# Substitutions in a minibinder against ribose 5-phosphate isomerase A

The target is ribose 5-phosphate isomerase A from Salimicrobium.

Target sequence: MMNHKQKAAEAALSYVKDGMTIGLGSGSTAEAFIHMLAGRDVIGVASSRKTEKLAASIGIPLKETDEIDVAVDGTDAIDASLNLVKGGGGSLVREKIVGRQAREYIIIAGEEKWRNTLDGETIPVEVVPFLFQGTKKLIDEIGGASSLRCDGKGDPFVTDNGNRILDVYQVQGVRAFHEEVIRLPGVVDTGVFPELADAVILAGDTVRTERRHKL

Starting minibinder: MEEEAEKLYEKYRELYGETAQKLLELMQKNDDGIDSEEYKELLEEFIKPAKKLREIEKELARQ

Here is the predicted structure of the unmutated complex.
Amino acid sequence: MMNHKQKAAEAALSYVKDGMTIGLGSGSTAEAFIHMLAGRDVIGVASSRKTEKLAASIGIPLKETDEIDVAVDGTDAIDASLNLVKGGGGSLVREKIVGRQAREYIIIAGEEKWRNTLDGETIPVEVVPFLFQGTKKLIDEIGGASSLRCDGKGDPFVTDNGNRILDVYQVQGVRAFHEEVIRLPGVVDTGVFPELADAVILAGDTVRTERRHKL
Amino acid sequence: MEEEAEKLYEKYRELYGETAQKLLELMQKNDDGIDSEEYKELLEEFIKPAKKLREIEKELARQ
């Protein structure tokens, strides 16, 4: 019997056709989708080194290309306007690049990721390591308390890009926070993905798709 | 023949779902989950049925 992650991932297969280039997300829901691509005639574009390794192990050919037909990824939180919070796994920058390049950016999630508001979320911010304590002070002035992300050994977490992550807690006004913070020297990007997703597949007792309204 | 293919499809889809869940559990359990011998062995057992399922799907779609 499939869980919510597997149901959402299976539904996303309806967007996949032979010969497509597929943007491959990161995290457990995206990984379920990637396993489901086994034996399919597709080319992958990975959003992290972990995803690259998974795709290779399954036999999905990989390319570094901006010609992406569909990208499929998970999320940490999502609201009614399809704004996302991502980056719990540390791959937010590459995930955003891949999602931005795709003709269709599809988010897959269990229904528990749905939010009435993104206020109060922890927002990851990827920062260049050079003088990052100064960058942290500026971020804290905007969003409040943050901490340097560490790995399981207590060392600073290092992104696939060679950068650090600051986790900013209890952020209010998530869109405004994002827009101010990305202007700061030393900030690469935040975990806020404003209106980037074209559709969300939410799995609960049933599976439903919400498309972003556009004309 | 087509009834047998559909029955075979459902058999492999059920096996696929169970095996896929186990693969995900192995990946999430350990930081090096993809590198583990248990994951690698299970993946090899998963890939062949997955490819077979895709072949069956293509056969059914031609009809």

All structures and binding outcomes described here are computed predictions, not experimental measurements.

## 1. Position 21

With threonine in place of the binder's Gln21, the design is predicted to bind about as before. The starting binder cannot be placed reliably on the target. Thr21, on helix 1, forms a modelled hydrogen bond to target Gln6, but this brings no clear advantage, and the starting sequence remains the working design.

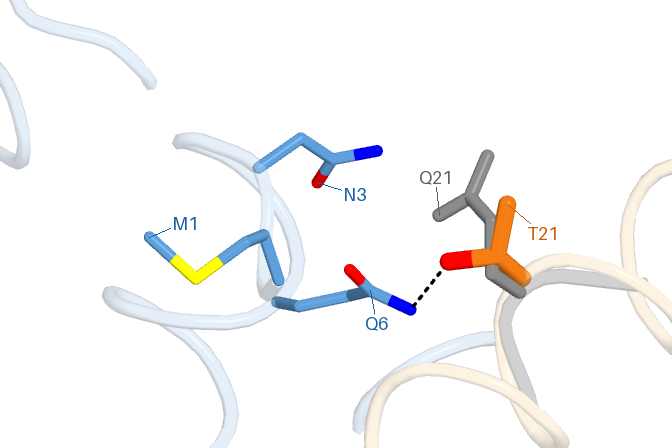
Threonine (orange) in place of Gln21 (gray), with target Met1, Asn3 and Gln6 (blue). These views use one predicted model apiece and draw its polar contacts as dashes; the text goes by what most predictions agree on, which may be fewer bonds.

## 2. Position 54

The verdict on tyrosine in place of Arg54 is improved predicted binding. From helix 2, Tyr54 hydrogen-bonds to target Asp18 and rests against target Arg40, both in loops. The original arginine has no dependable pose for comparison, but a neutral ring plausibly suits Arg40 better than another positive charge. Tyr54 enters the working design.

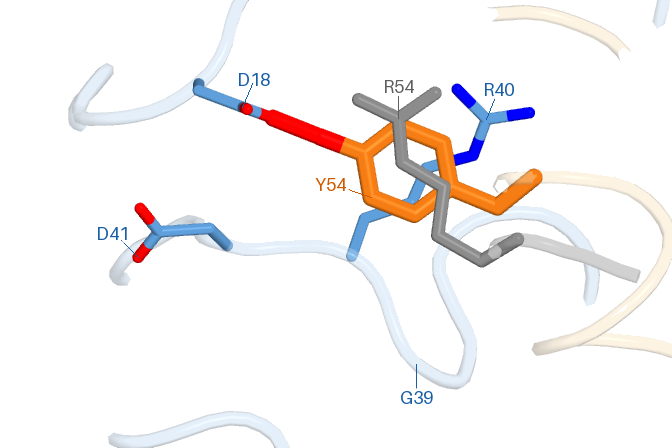
Tyrosine in place of Arg54, with target Asp18, Gly39, Arg40 and Asp41.

## 3. Positions 16 and 47

In this binder, tryptophan in place of Tyr16 and methionine in place of Ile47 greatly boost predicted binding. On helix 1, Tyr16 lies against target Met36 and hydrogen-bonds to its backbone. The larger Trp16 gives up that bond but spans target Glu10, Leu13 and Met36. On helix 2, Ile47 only grazes target Ile58, whereas Met47 settles against target Ala38.

Tyr54 also gains a hydrogen bond to the backbone of target Asp41, while binder Lys51 leaves target Gly39. Broader packing probably underlies the gain, though neither substitution can be credited alone. Both are kept.

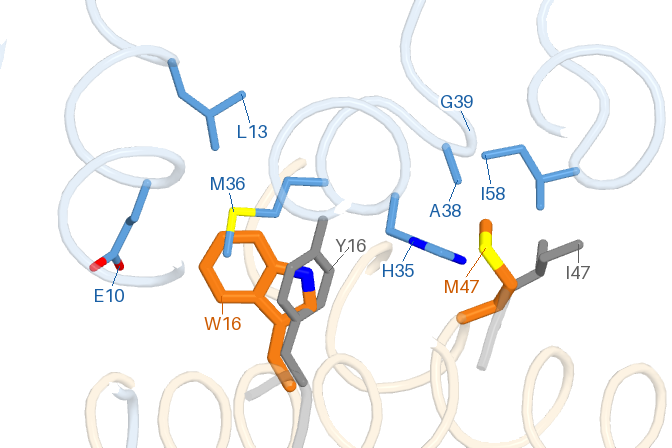
Tryptophan in place of Tyr16 and methionine in place of Ile47, with target residues including Glu10, Leu13, Met36, Ala38 and Ile58.

## 4. Positions 39 and 57

As for methionine in place of Tyr39 and isoleucine in place of Glu57, the binder is expected to hold the target far more loosely. In the working design, Tyr39 hydrogen-bonds to target His35 and contacts target Ile58, while Glu57 forms a salt bridge with target Arg40. The nonpolar replacements on helix 2 cannot reproduce those polar bonds, which may be why no reliable pose emerges. Neither is retained.

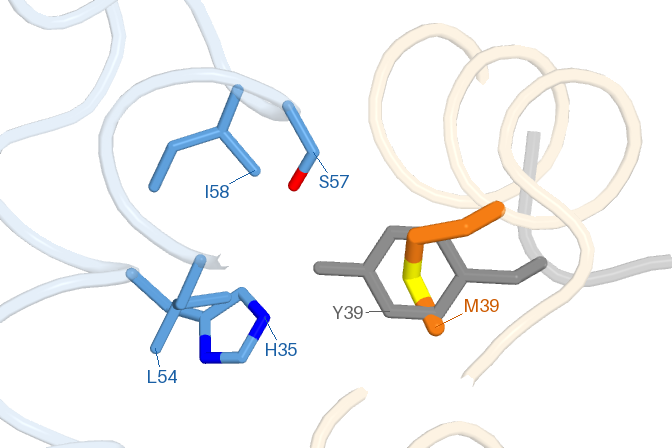
Methionine in place of Tyr39, overlaid on the earlier pose, with target His35, Leu54, Ser57 and Ile58.

## 5. Positions 13 and 34

Given histidine in place of Arg13 and valine in place of Ile34, the design is predicted to bind more readily. On helix 1, His13 preserves the packing against target Met2 and Glu10, exchanging a salt bridge to Glu10 for a hydrogen bond. In the binder's loop, the smaller Val34 keeps contact with target Lys53 and Leu54 and adds Ser57, perhaps by seating closer to that helix. Both carry forward, their separate contributions unresolved.

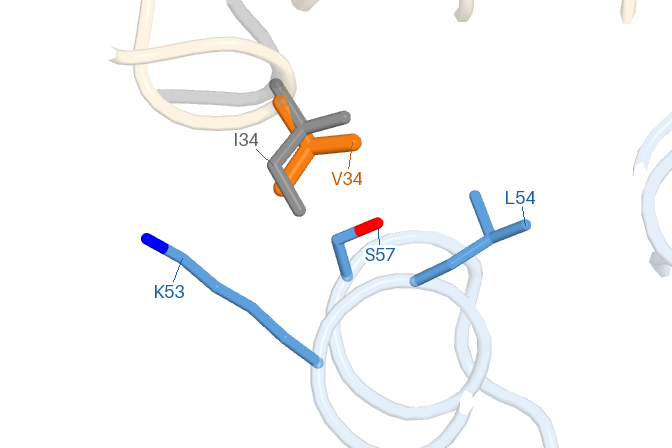
Valine in place of Ile34, with target Lys53, Leu54 and Ser57.

## 6. Position 25

The result for alanine in place of Glu25 is essentially unchanged predicted binding. Neither side chain engages the target consistently from this site on helix 1, which probably explains the indifference. The working design keeps Glu25.

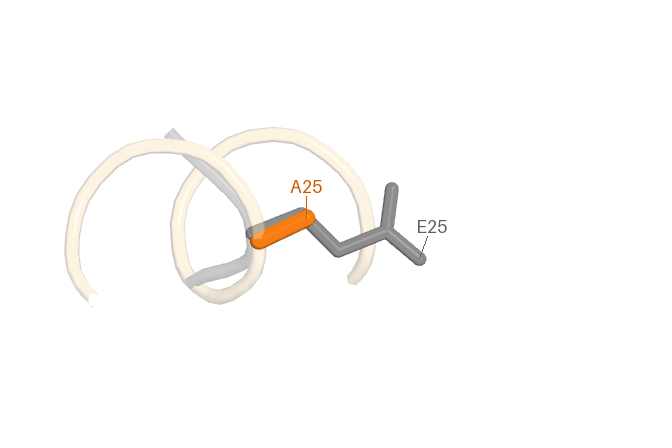
Alanine in place of Glu25, with no target residue near enough to draw.

## 7. Positions 24 and 34

Here, valine in place of Leu24 and tryptophan in place of Val34 sharply reduce predicted binding. Val24, on helix 1, retains leucine's contacts with target Glu31 and Ala32 and adds Ser28. Trp34 still meets target Lys53 and Ser57 but trades Leu54 for Lys50, and binder Asp35 loses its salt bridge to Lys53.

New contacts from binder Met27 to target His35, and from binder Gln28 to target Ser28 and Glu31, do not compensate. The bulky indole may displace the loop, although shortening residue 24 could also matter. Both are discarded.

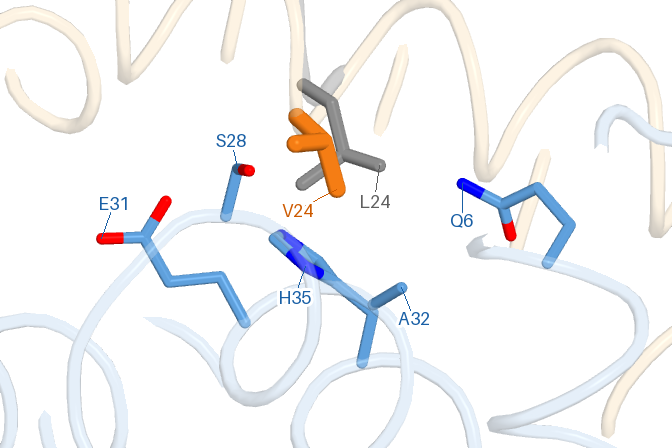
Valine in place of Leu24, with target Gln6, Ser28, Glu31, Ala32 and His35.

## 8. Positions 54 and 57

With aspartate in place of both Tyr54 and Glu57, the modelled binding is much looser. Tyr54's hydrogen bonds to target Asp18 and Asp41 disappear, and its packing against Gly39 and Arg40 dwindles to a glancing touch. Asp57 keeps the negative charge but seems too short to maintain the Arg40 salt bridge. Binder His13 and Trp16 also lose target Met2. The working design stands.

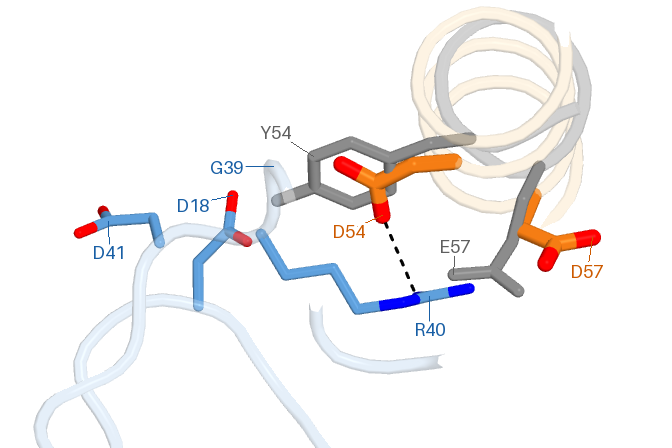
Aspartate in place of Tyr54 and Glu57, with target Asp18, Gly39, Arg40 and Asp41.

## 9. Positions 13, 34 and 46

Carrying leucine in place of His13, isoleucine in place of Val34 and tyrosine in place of Phe46, the design is predicted to bind far less readily. Leu13 still contacts target Met2 and Glu10 but cannot supply histidine's hydrogen bond. Ile34 gives up target Ser57, and Trp16 loses target Met2.

On helix 2, Tyr46 stays against target His35 and adds hydrogen bonds to the backbone of His35 and Met36. The losses may outweigh these additions, but the contacts do not readily explain so large a decline. None is adopted.

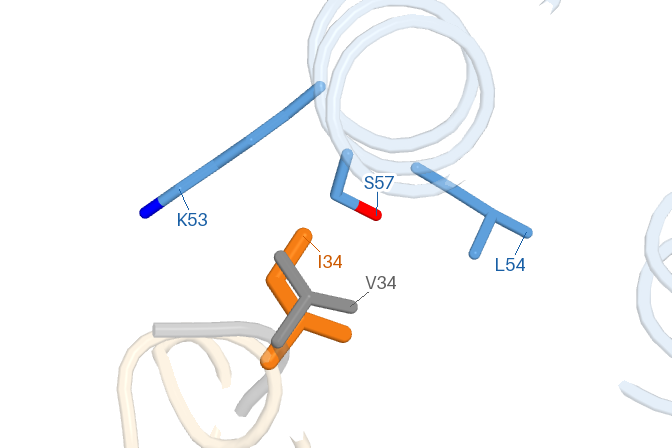
Isoleucine in place of Val34, with target Lys53, Leu54 and Ser57.

## 10. Positions 16 and 54

The verdict on tyrosine in place of Trp16 and threonine in place of Tyr54 is greatly reduced predicted binding. Tyr16 keeps target Met2 and Met36 but no longer covers Glu10 and Leu13. Thr54 has a hydroxyl yet apparently lacks the reach to use it, losing all of tyrosine's steady contacts with the target's loops. Size probably matters at one or both sites, and Trp16 and Tyr54 stay.

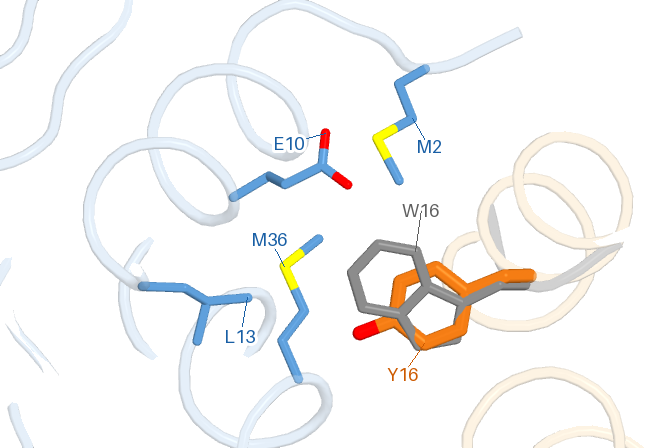
Tyrosine in place of Trp16, with target Met2, Glu10, Leu13 and Met36.

## 11. Positions 17 and 20

In this binder, valine in place of Gly17 and isoleucine in place of Ala20 strengthen predicted binding. Val17 preserves glycine's backbone hydrogen bond to target Gln6 and adds packing against Met2. Where Ala20 merely brushes Gln6, Ile20 reaches target His35 and Met36. The larger hydrophobic groups plausibly fill space between helix 1 and the target.

Elsewhere, binder Leu43 gains target Ser57, Phe46 shifts from target His35 to Ala38, Tyr54 shifts its packing from target Gly39 to Asp18, and Trp16 releases target Met2. Both substitutions join the working design.

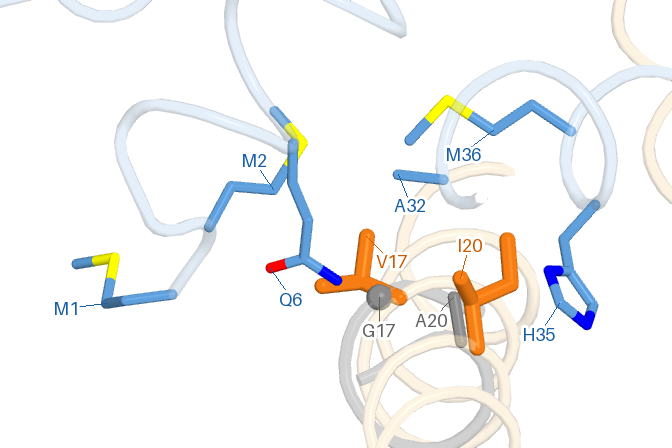
Valine in place of Gly17 and isoleucine in place of Ala20, with target residues including Met2, Gln6, His35 and Met36.

## 12. Positions 16, 23 and 43

As for leucine in place of Trp16, glutamate in place of Leu23 and phenylalanine in place of Leu43, the prediction is looser binding. Leu16 retains target Met36 but loses Glu10 and Leu13. Glu23, on helix 1, abandons target His35 and brings a like charge near target Glu31. Phe43, on helix 2, keeps target Ile58 and exchanges Ser57 for Ala38.

Binder Ile20 moves from target Met36 to Ala32, Val17 loses its bond to target Gln6, and Leu24 leaves target Glu31. Lost packing and charge repulsion probably outweigh the new contact of binder Met27 with target Lys50 and a salt bridge from binder Asp32 to target Lys53. All three substitutions are dropped.

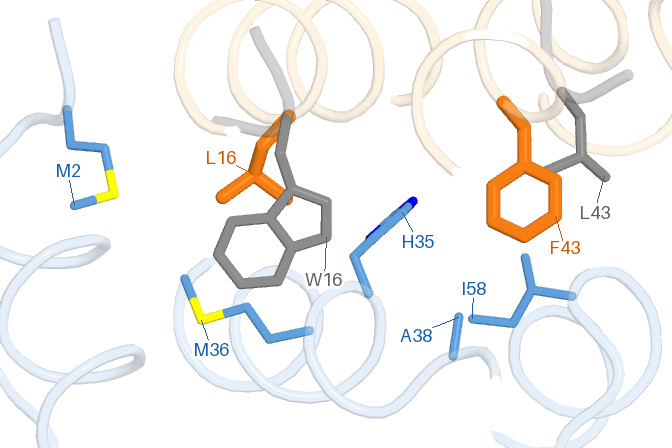
Leucine in place of Trp16 and phenylalanine in place of Leu43, the old binder overlaid on the new pose, with target Met2, His35, Met36, Ala38 and Ile58.

## 13. Positions 21, 43 and 49

With threonine in place of Gln21, alanine in place of Leu43 and isoleucine in place of Pro49, the design is expected to bind more readily. Residue 21 switches its hydrogen bond from target Asn3 to Gln6, which loses its bond to Val17. Ala43 only skims target Ser57 and Ile58, where leucine fits closely. However, Tyr39 now hydrogen-bonds to Ser57 and Phe46 gains target His35 and Ile58, while Met47 leaves target Ala38.

Ile49 makes no lasting target contact, but removing proline may regularize helix 2. Thr21 alone is neutral in the starting background, and the source of the gain here remains uncertain. All three are kept.

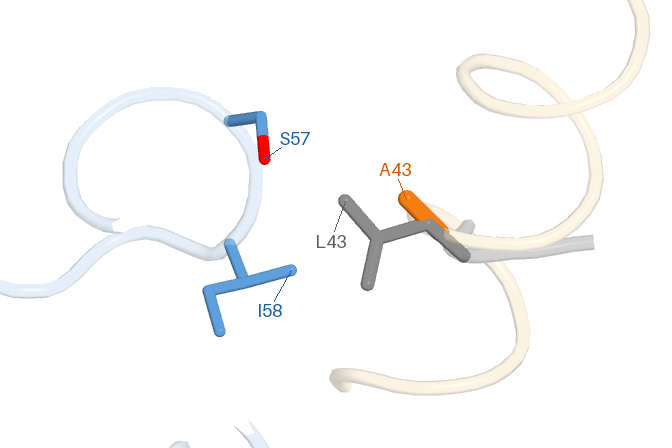
Alanine in place of Leu43, with target Ser57 and Ile58.

## 14. Positions 46, 50 and 57

The outcome for alanine in place of Phe46, valine in place of Ala50 and phenylalanine in place of Glu57 is much weaker predicted binding. Along helix 2, Ala46 forfeits the ring's contacts with target His35, Ala38 and Ile58, residue 50 moves from Ala38 to target Arg40, and Phe57 loses the Arg40 salt bridge.

Binder Leu24 trades target Glu31 for Gln6, Val34 loses target Leu54, and Tyr39 exchanges its bond to target Ser57 for packing against His35 and Ile58. The missing ring at 46 and the broken salt bridge are likely causes. The working design is unchanged.

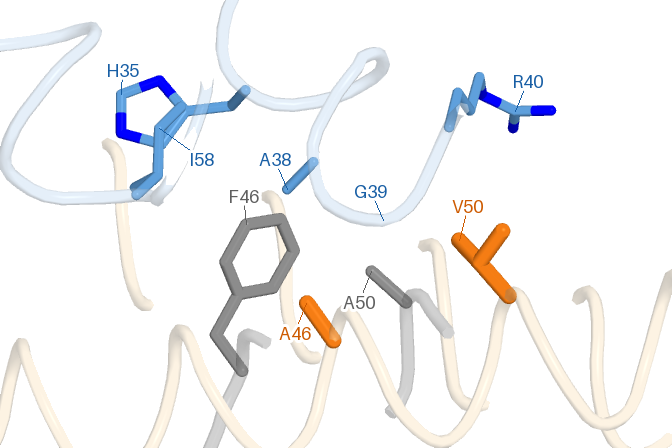
Valine in place of Ala50 and alanine in place of Phe46, with target His35, Ala38, Gly39, Arg40 and Ile58.

## 15. Positions 2 and 57

In this binder, lysine in place of Glu2 and glutamine in place of Glu57 do not appreciably alter predicted binding. Residue 2, on helix 1, has no persistent target contact in either form. Gln57 replaces the salt bridge to target Arg40 with a hydrogen bond, suggesting that reach and polarity matter more than charge. Neither is carried forward.

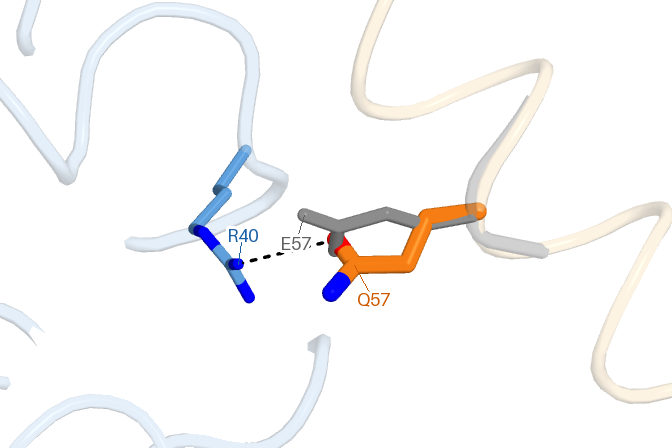
Glutamine in place of Glu57, with target Arg40.

## What the predictions favor

Design 13 is the best overall, with a confidently modelled interface and far better predicted binding than the start.

Final sequence: MEEEAEKLYEKYHELWVETITKLLELMQKNDDGVDSEEYKELAEEFMKIAKKLYEIEKELARQ

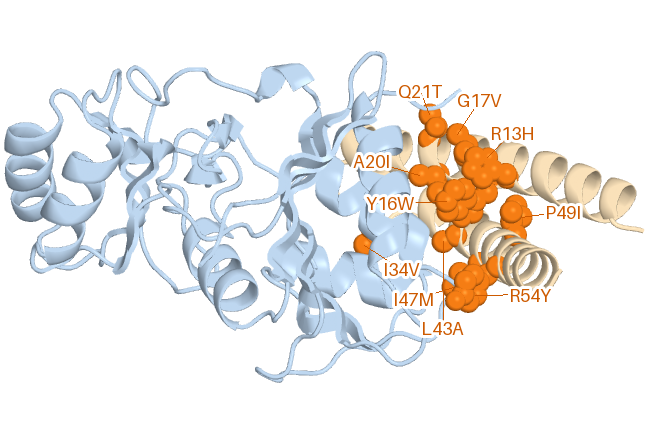
The final complex, with the target pale blue, the binder pale orange and side chains that differ from the start as orange spheres.

On helix 1, the predictions favor a broad aromatic at 16, with tryptophan covering target Glu10, Leu13 and Met36. Hydrophobic Val17, Ile20, Leu23, Leu24 and Met27 extend this face over target Met2 and the helix bearing Glu31 and His35. Alongside, His13 and Thr21 supply hydrogen bonds to target Glu10 and Gln6. In the loop, compact Val34 and acidic Asp35 suit the surface around target Lys53.

On helix 2, the favored arrangement has Tyr39 hydrogen-bonding to target His35 and Ser57, and nonpolar Phe46, Met47 and Ala50 covering the patch around target Ala38 and Ile58. Tyr54 spans target Asp18 and Arg40, supported by Lys58 opposite Asp18 and a long polar residue at 57, glutamate or glutamine, opposite Arg40. A small residue at 43 and removal of Pro49 are favored in combination with Thr21.

The predictions argue against shrinking the aromatics at 16, 46 and 54, adding bulk at 34, placing an acid at 23, or putting nonpolar residues at 13, 39 and 57. Each of these cautions rests on designs with several substitutions, so individual effects remain inferences.